# Designing a minibinder against an HTH asnC-type domain-containing protein

The target was an HTH asnC-type domain-containing protein.

Target sequence: MDSVDKTIVDLLKKNSRIKVKEIAQIVNMSAPAISQRIIKLEESGVIDVFTIKINYNALGMSIHQFIHVKMIQMSHKNYLNFVEKYSKNVINHYRISGDTCYMLETRFNTNEELTDFLRKLNIYANYKVNTVISVLK

Starting binder sequence: EVVIKGAGDEDLDEALALHLSIAEALAEDDDDDDDDDGKYRTVSLWVKNKNGKPHLELFYKKKQ

A model of the two together, with the target as the first chain:
């Protein structure tokens, strides 16, 4: 990945709606050349996906937790299937270093939804819950 | 440090409500005009399954 590709990624990271013509002007290249570089960045997997960042507070999903999960069942399959049922509420899901550990980031509309999720989670796992106080980035 | 212990779904509901209340208080401490300087420094809820039943510990720390 050369310096032009790094610049393209940085500009798209700041504003993915930036026009190709604007990128081309910044790096002193043609718009078709920039478009081809973006295609190659997608094909190589450097650009994984174009998606959006959601303001969950604006959707009424202000209940925001990180949950450190330690499995109590030998098979993780049932846990993973359970988490998949909550794909609307699970923002991020990581397997983390440690003995059978996961990290969940979740968003819910109501305390009752969170409580119900946590009650069911305890079938599969022990866990620690921390509420997100603020988002700093 | 305060530790509140409980077992079963009712105690879990109450501990979670308190956890969220304390977390809300922590969020309010970001205000420059808060003369109370916040009542709390941290809150965490631990839940373990013991024989199919939740056993919980709610930890929180008041400011000195």
């Amino acid at each position: 990945m050369d310096s032009v590709d790094k610049t393209i990624v940085d500009l798209l990271k700041k504003n993915s709606r930036i026009k190709v013509k604007e990128i081309a002007q910044i790096v002193n290249m043609s718009a078709p050349a920039i478009s081809q570089r973006i295609i190659k960045l997608e094909e190589s997997g450097v650009i994984d996906v174009f998606t959006i960042k959601i303001n969950y507070n604006a959707l009424g999903m202000s209940i925001h937790q990180f949950i450190h999960v330690k499995m109590i069942q030998m098979s993780h399959k049932n846990y993973l299937n359970f988490v998949e049922k909550y794909s609307k509420n699970v923002i991020n899901h990581y397997r983390i270093s440690g003995d059978t550990c996961y990290m969940l980031e979740t968003r819910f509309n109501t305390n009752e939804e969170l409580t119900d999720f946590l009650r069911k989670l305890n079938i599969y796992a022990n866990y620690k819950v921390n509420t997100v106080i603020s988002v700093l980035k | 440090e305060v530790v509140i212990k409980g077992a079963g779904d009712e105690d879990l509901d109450e501990a979670l409500a308190l956890h969220l209340s304390i977390a809300e208080a922590l969020a309010e401490d970001d205000d420059d005009d808060d003369d109370d300087d916040g009542k709390y420094r941290t809150v965490s809820l631990w839940v373990k399954n013991k024989n199919g039943k939740p056993h919980l510990e709610l930890f929180y720390k008041k400011k000195q």

Every structure and binding outcome described here came from computation, and none from experiment.

## The pairing strand and the first helix

The first mutant carried L45K in the binder's second strand, where L45 had shared a backbone hydrogen bond with target V129. It was predicted to be a far worse binder than its parent, the starting design. No reliable bound arrangement emerged. Lysine can make the same backbone bond, so the likely trouble was a charge at a position suited to a hydrophobic side chain.

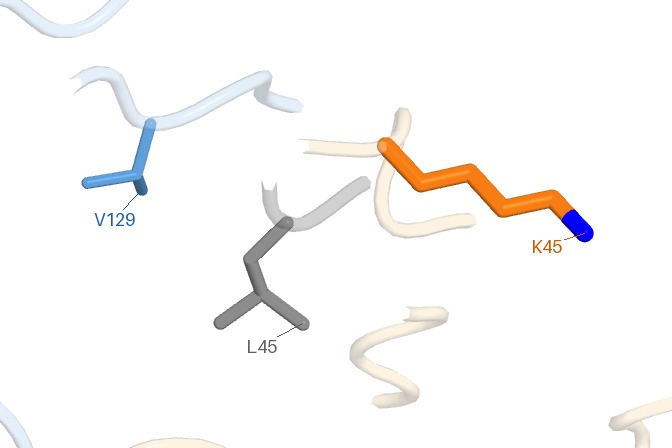
L45K beside target V129, with the old side chain gray, the new one orange and the target's residues blue. Throughout, dashed lines are the polar contacts of just the one model drawn; a bond that most other predictions lack is treated as absent in the text.

The next mutant combined L20Y and A23S in the binder's first helix. L20 had rested against target N111 and L114, and A23 against T131. The pair made the binder much less potent in the prediction. S23 stayed against T131, but Y20 only grazed target I63 and N111. Binder S44 and W46 gained contacts with K128 and Y127, while S44 lost its hydrogen bond to N130. Tyrosine may have fitted leucine's space poorly, although the serine could share the blame.

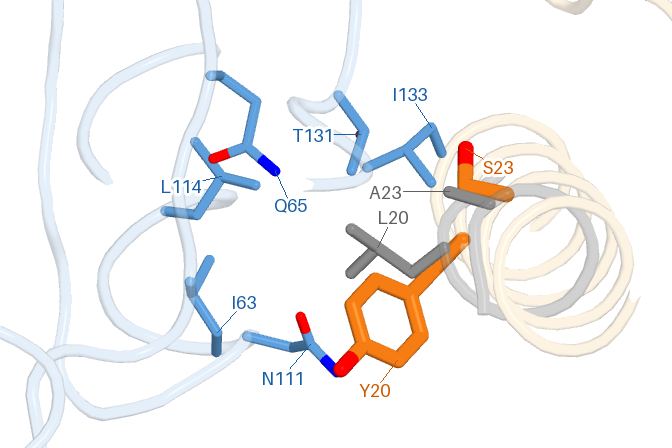
L20Y and A23S near target I63, N111, L114 and T131.

A23F, on its own, replaced the small side chain facing target T131 with an aromatic ring. The change seemed to hurt predicted binding badly, and the binder could not be placed with confidence. The helix probably lay too close to the target to accommodate the ring easily.

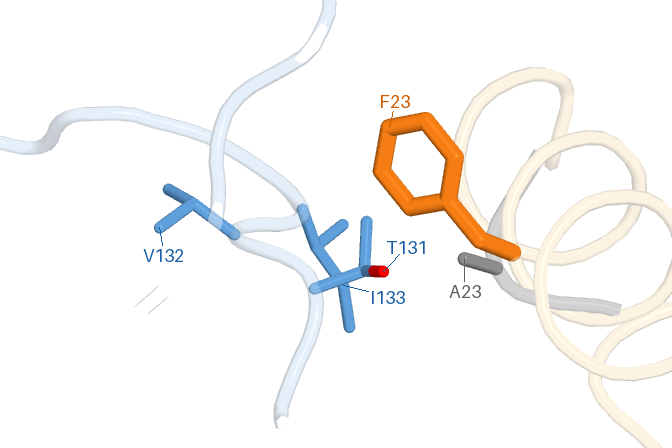
A23F near target T131, V132 and I133.

Back on the strand, V47I altered a residue that both touched target Y127 and hydrogen-bonded to its backbone. Computed affinity was far lower than the parent's. I47 kept both interactions, yet the bond from binder S44 to target N130 disappeared. The extra carbon may have nudged the strands apart, but the contacts did not fully explain so large a loss.

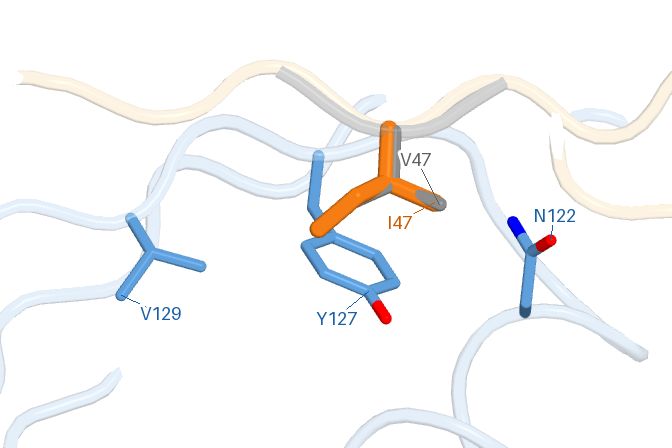
V47I with target N122, Y127 and V129.

## The helix face and the neighboring strand

L16V shortened a helix residue that had touched target L114, T115 and L118. This mutant was a better predicted binder and became the parent. V16 retained only the L114 contact, while binder D13 gained one with T115. The smaller side chain perhaps let the helix settle more comfortably, even though it touched fewer residues itself.

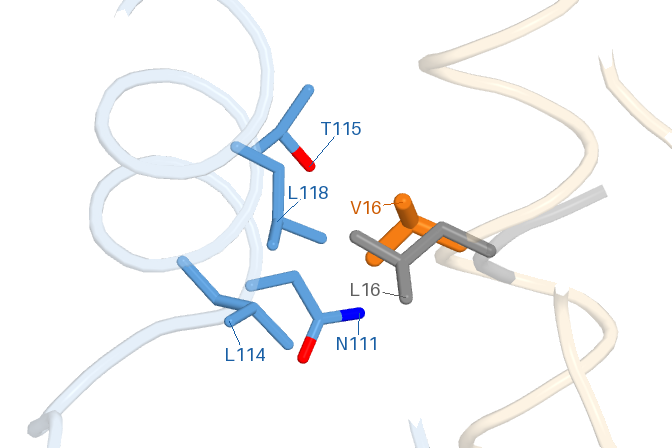
L16V facing target L114, T115 and L118.

A27M and K48E came together. Helix residue A27 had just brushed target I133, and strand residue K48 had lain against N126. The modelled potency was about equal to the parent's, so neither substitution was kept. M27 reached I133 and E48 still touched N126. Binder D30 gained a hydrogen bond to S134 and L45 a contact with V129, while H19 lost touch with N130. Unless the effects cancelled, the charge at position 48 mattered little.

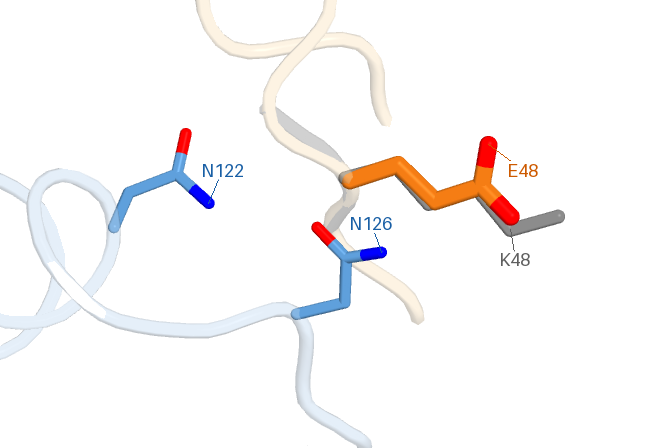
K48E near target N122 and N126.

The next mutant paired H19M with A23F. H19 had touched target N130 and hydrogen-bonded to T131, the residue that A23 also met. The change seemed to hurt modelled binding, and the parent stayed. M19 contacted V129 instead, as did binder L45, and F23 lay against T131 and I133. The ring could therefore be accommodated in this background, but its bulk, the lost hydrogen bond or both probably carried a cost.

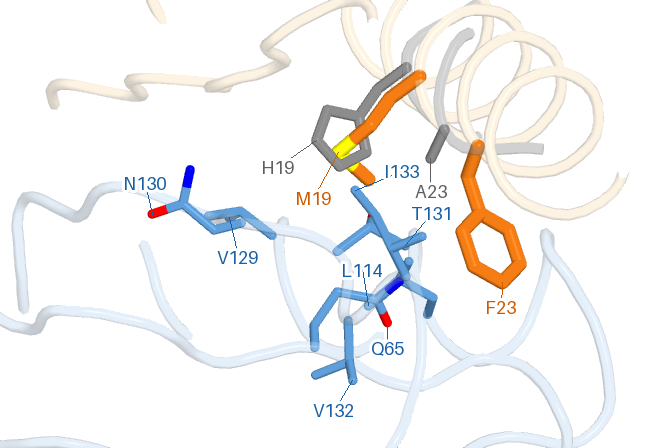
H19M and A23F along target V129, N130, T131 and I133.

A27D and L45I changed the alanine skimming target I133 and the leucine paired with V129. Predicted affinity fell far below the parent's. D27 made no lasting contact. I45 kept the backbone bond and added contact with V129, but binder S44 lost its bond to N130. Isoleucine's branch near the backbone may have disturbed the strand, or aspartate may have been unwelcome near nonpolar I133.

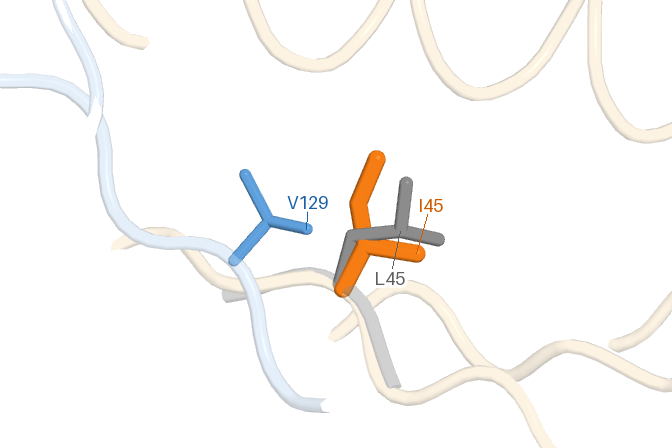
L45I next to target V129.

## The strand opposite target Y127 to N130

W46F reduced the aromatic side chain lying against target K128. The mutant was predicted to bind about as well as the parent, which was retained. F46 kept the same contact, suggesting that a single ring offered enough surface for the lysine's hydrocarbon stem.

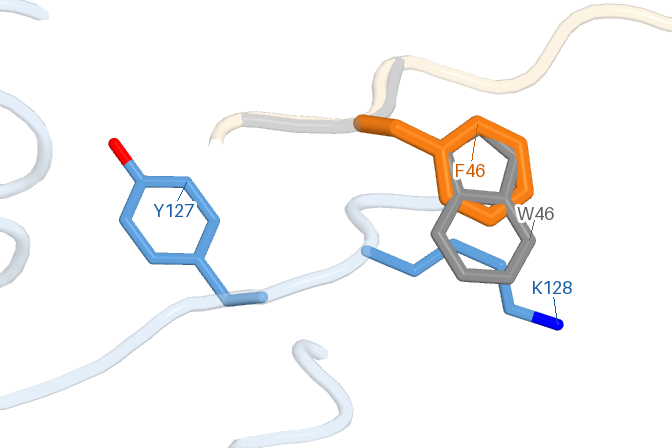
W46F beside target Y127 and K128.

V43Q and V47N made two strand residues polar. The backbone of V43 had hydrogen-bonded to target N130, and V47 had paired with and touched Y127. Together they left the binder far less potent by prediction, with no dependable docked structure. Valine favors strand conformations and supplies nonpolar surface, so losing both valines may have undermined the binder's pairing edge.

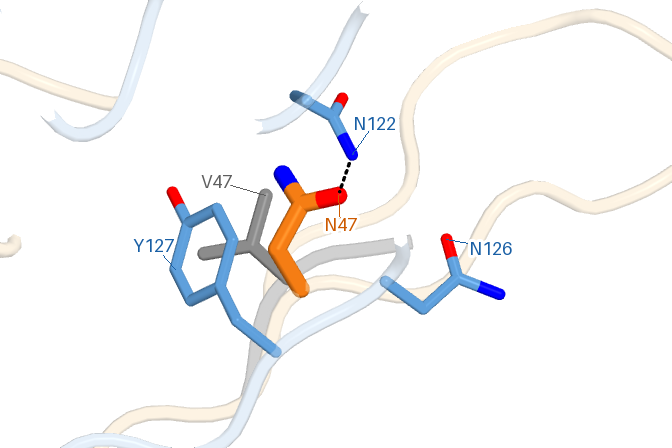
V47N near target N122, N126 and Y127.

## Contacts with the target's helix and strands

H19V removed the histidine that touched target N130 and bonded to T131, while P54H replaced a proline in the binder's third strand that grazed N122. The combination seemed to hurt computed binding severely. V19 scarcely reached T131, whereas H54 touched R119 and N122 and hydrogen-bonded to the latter. Contact with T115 passed from binder D13 to L12 and V16. Losing the histidine's bond was again a plausible cause, though replacing proline might also have disturbed the fold.

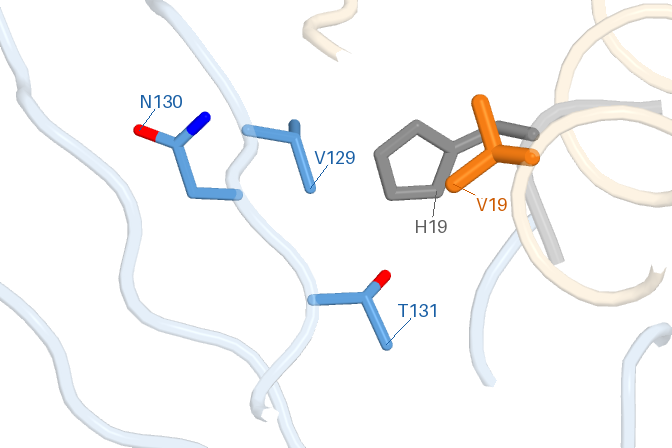
H19V opposite target V129, N130 and T131.

V16Y and K48H altered the residues touching target L114 and N126, respectively. Expected affinity was much lower than the parent's. H48 stayed against N126. Y16 left L114 for T115 and L118 and hydrogen-bonded to Y127, while binder L12 and D13 lost their contacts with R119 and T115. The large ring probably pushed the helix away, consistent with valine having outperformed leucine, although K48H was not tested alone.

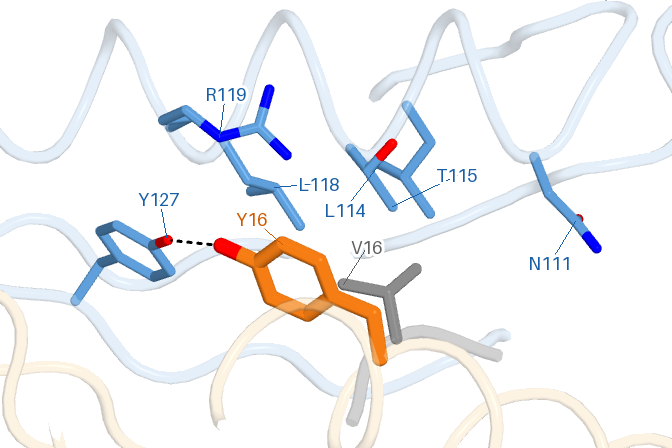
V16Y among target L114, T115, L118 and Y127.

S44A and L45Y changed adjacent strand residues, the serine hydrogen-bonded to target N130 and the leucine paired with V129. This mutant was a far worse predicted binder, and its position on the target remained uncertain. Alanine lacked the serine's hydroxyl, and tyrosine may have crowded the strand pair. Either could have been responsible.

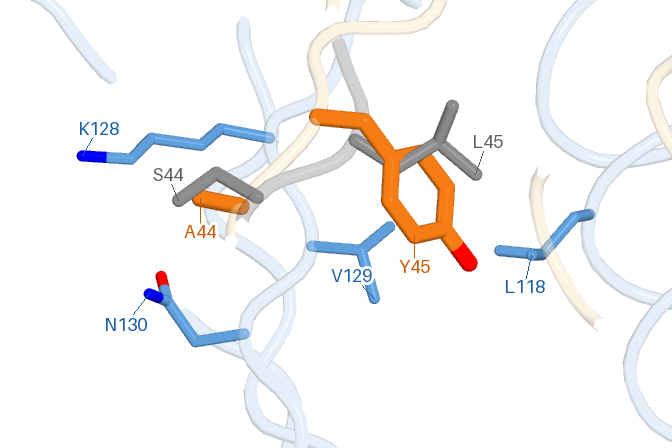
S44A and L45Y with target L118, K128, V129 and N130.

## Along the binder's first helix

D30Q neutralized a residue in only glancing contact with target I133 and S134. It left modelled potency roughly unchanged and was not carried forward. Q30 had no persistent partner on the target, suggesting that this position contributed little.

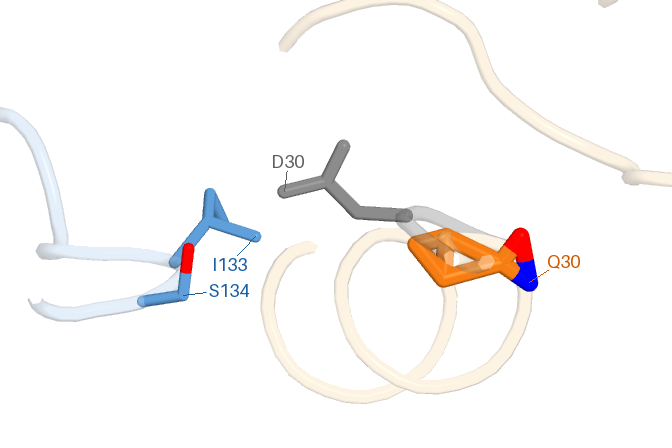
D30Q near target I133 and S134.

D13R and L26I came next. D13 had touched target T115 and formed a salt bridge with R119, while L26 had rested against I133. The change seemed to help predicted binding, and this mutant became the parent. R13 kept the T115 contact and I26 the I133 contact, but the salt bridges from binder D13 and D9 to R119 both vanished. The contacts did not explain the gain. Arginine might have suited the nearby negative charge of target E112, or isoleucine might have fitted better, and neither was tested separately.

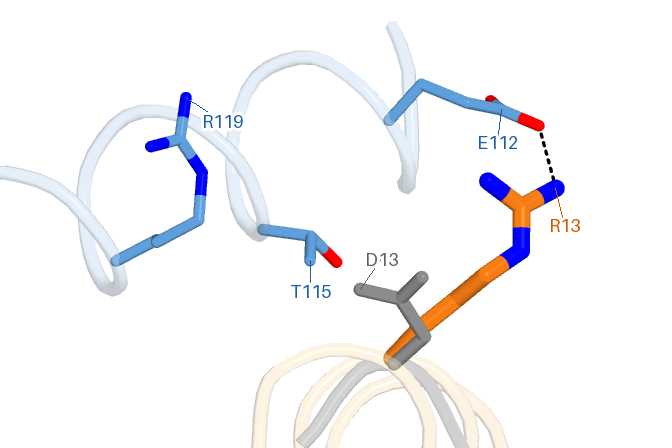
D13R near target E112, T115 and R119.

R13H and V47A shortened the residues touching target T115 and Y127. Computed affinity dropped far below that of the new parent. H13 shifted to E112, binder L12 and V16 took up contact with T115, and L12 also reached L118. A47 kept its backbone bond and contact with Y127. Alanine may have filled that space inadequately, but the contacts left the loss unexplained, and the histidine could have contributed.

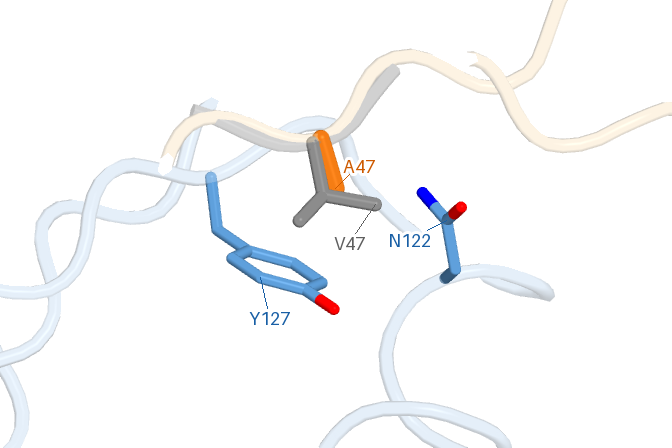
V47A beside target N122 and Y127.

A23N and D30P altered helix residues that, in this parent, touched target T131 and I133, respectively. The mutant was predicted to be a worse binder. N23 hydrogen-bonded to T131 and touched both T131 and I133, and binder L45 gained contact with V129, while P30 made no stable contact. Proline may have distorted the helix, or asparagine may have been a poor fit for alanine's space.

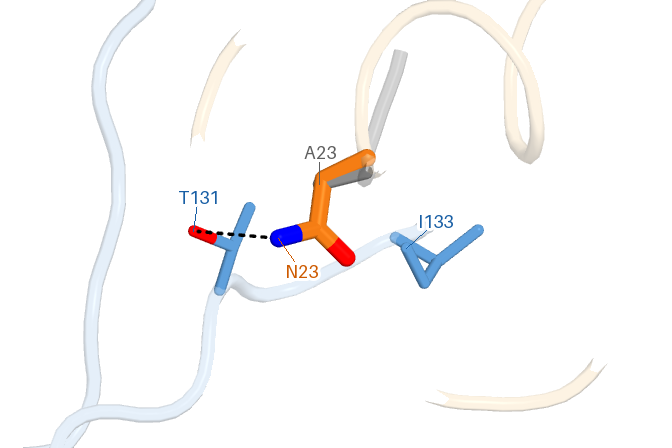
A23N against target T131 and I133.

## What this target wants from a binder

The best design carried D13R, L16V and L26I. Its interface was modelled with confidence, and it was predicted to bind far better than the starting design.

Final binder sequence: EVVIKGAGDEDLREAVALHLSIAEAIAEDDDDDDDDDGKYRTVSLWVKNKNGKPHLELFYKKKQ

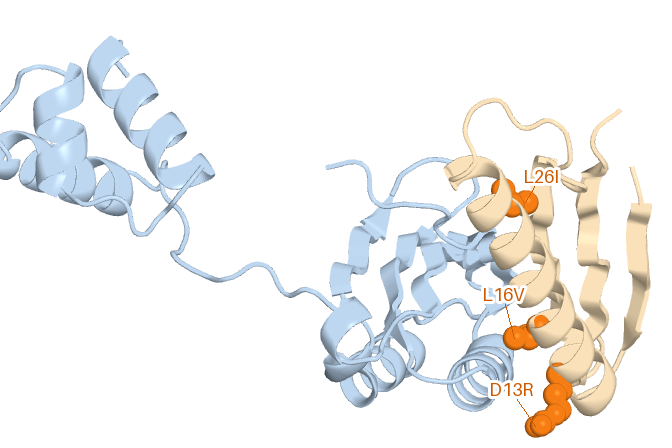
The final complex, with the target pale blue, the binder pale orange and the side chains that differ from the start shown as orange spheres.

The predictions favored a binder strand, residues 43 to 49, hydrogen-bonded along target N126 to N130. They favored keeping leucine at binder position 45 and valine at 47, since even conservative replacements appeared in much poorer mutants. V43 and the S44 hydroxyl that bonded to N130 also looked worth preserving, although neither was changed alone. Position 46 accepted either tryptophan or phenylalanine against target K128, and position 48 appeared to tolerate either charge.

On the binder's helix, the predictions favored modest nonpolar side chains: valine at 16 and leucine at 20 against target L114, and alanine at 23 against T131. Histidine at 19 supplied a hydrogen bond to T131 that neither replacement kept. Arginine at 13 and isoleucine at 26 were favored as a pair, facing T115 and I133, and salt bridges to R119 appeared dispensable.

The predictions argued against aromatic bulk at binder positions 16 and 23, and possibly 20, and against charged or polar replacements for the strand's leucine and valines. Extra contacts and hydrogen bonds often accompanied weaker predicted binding, so a close fit seemed to matter more than touching more of the target.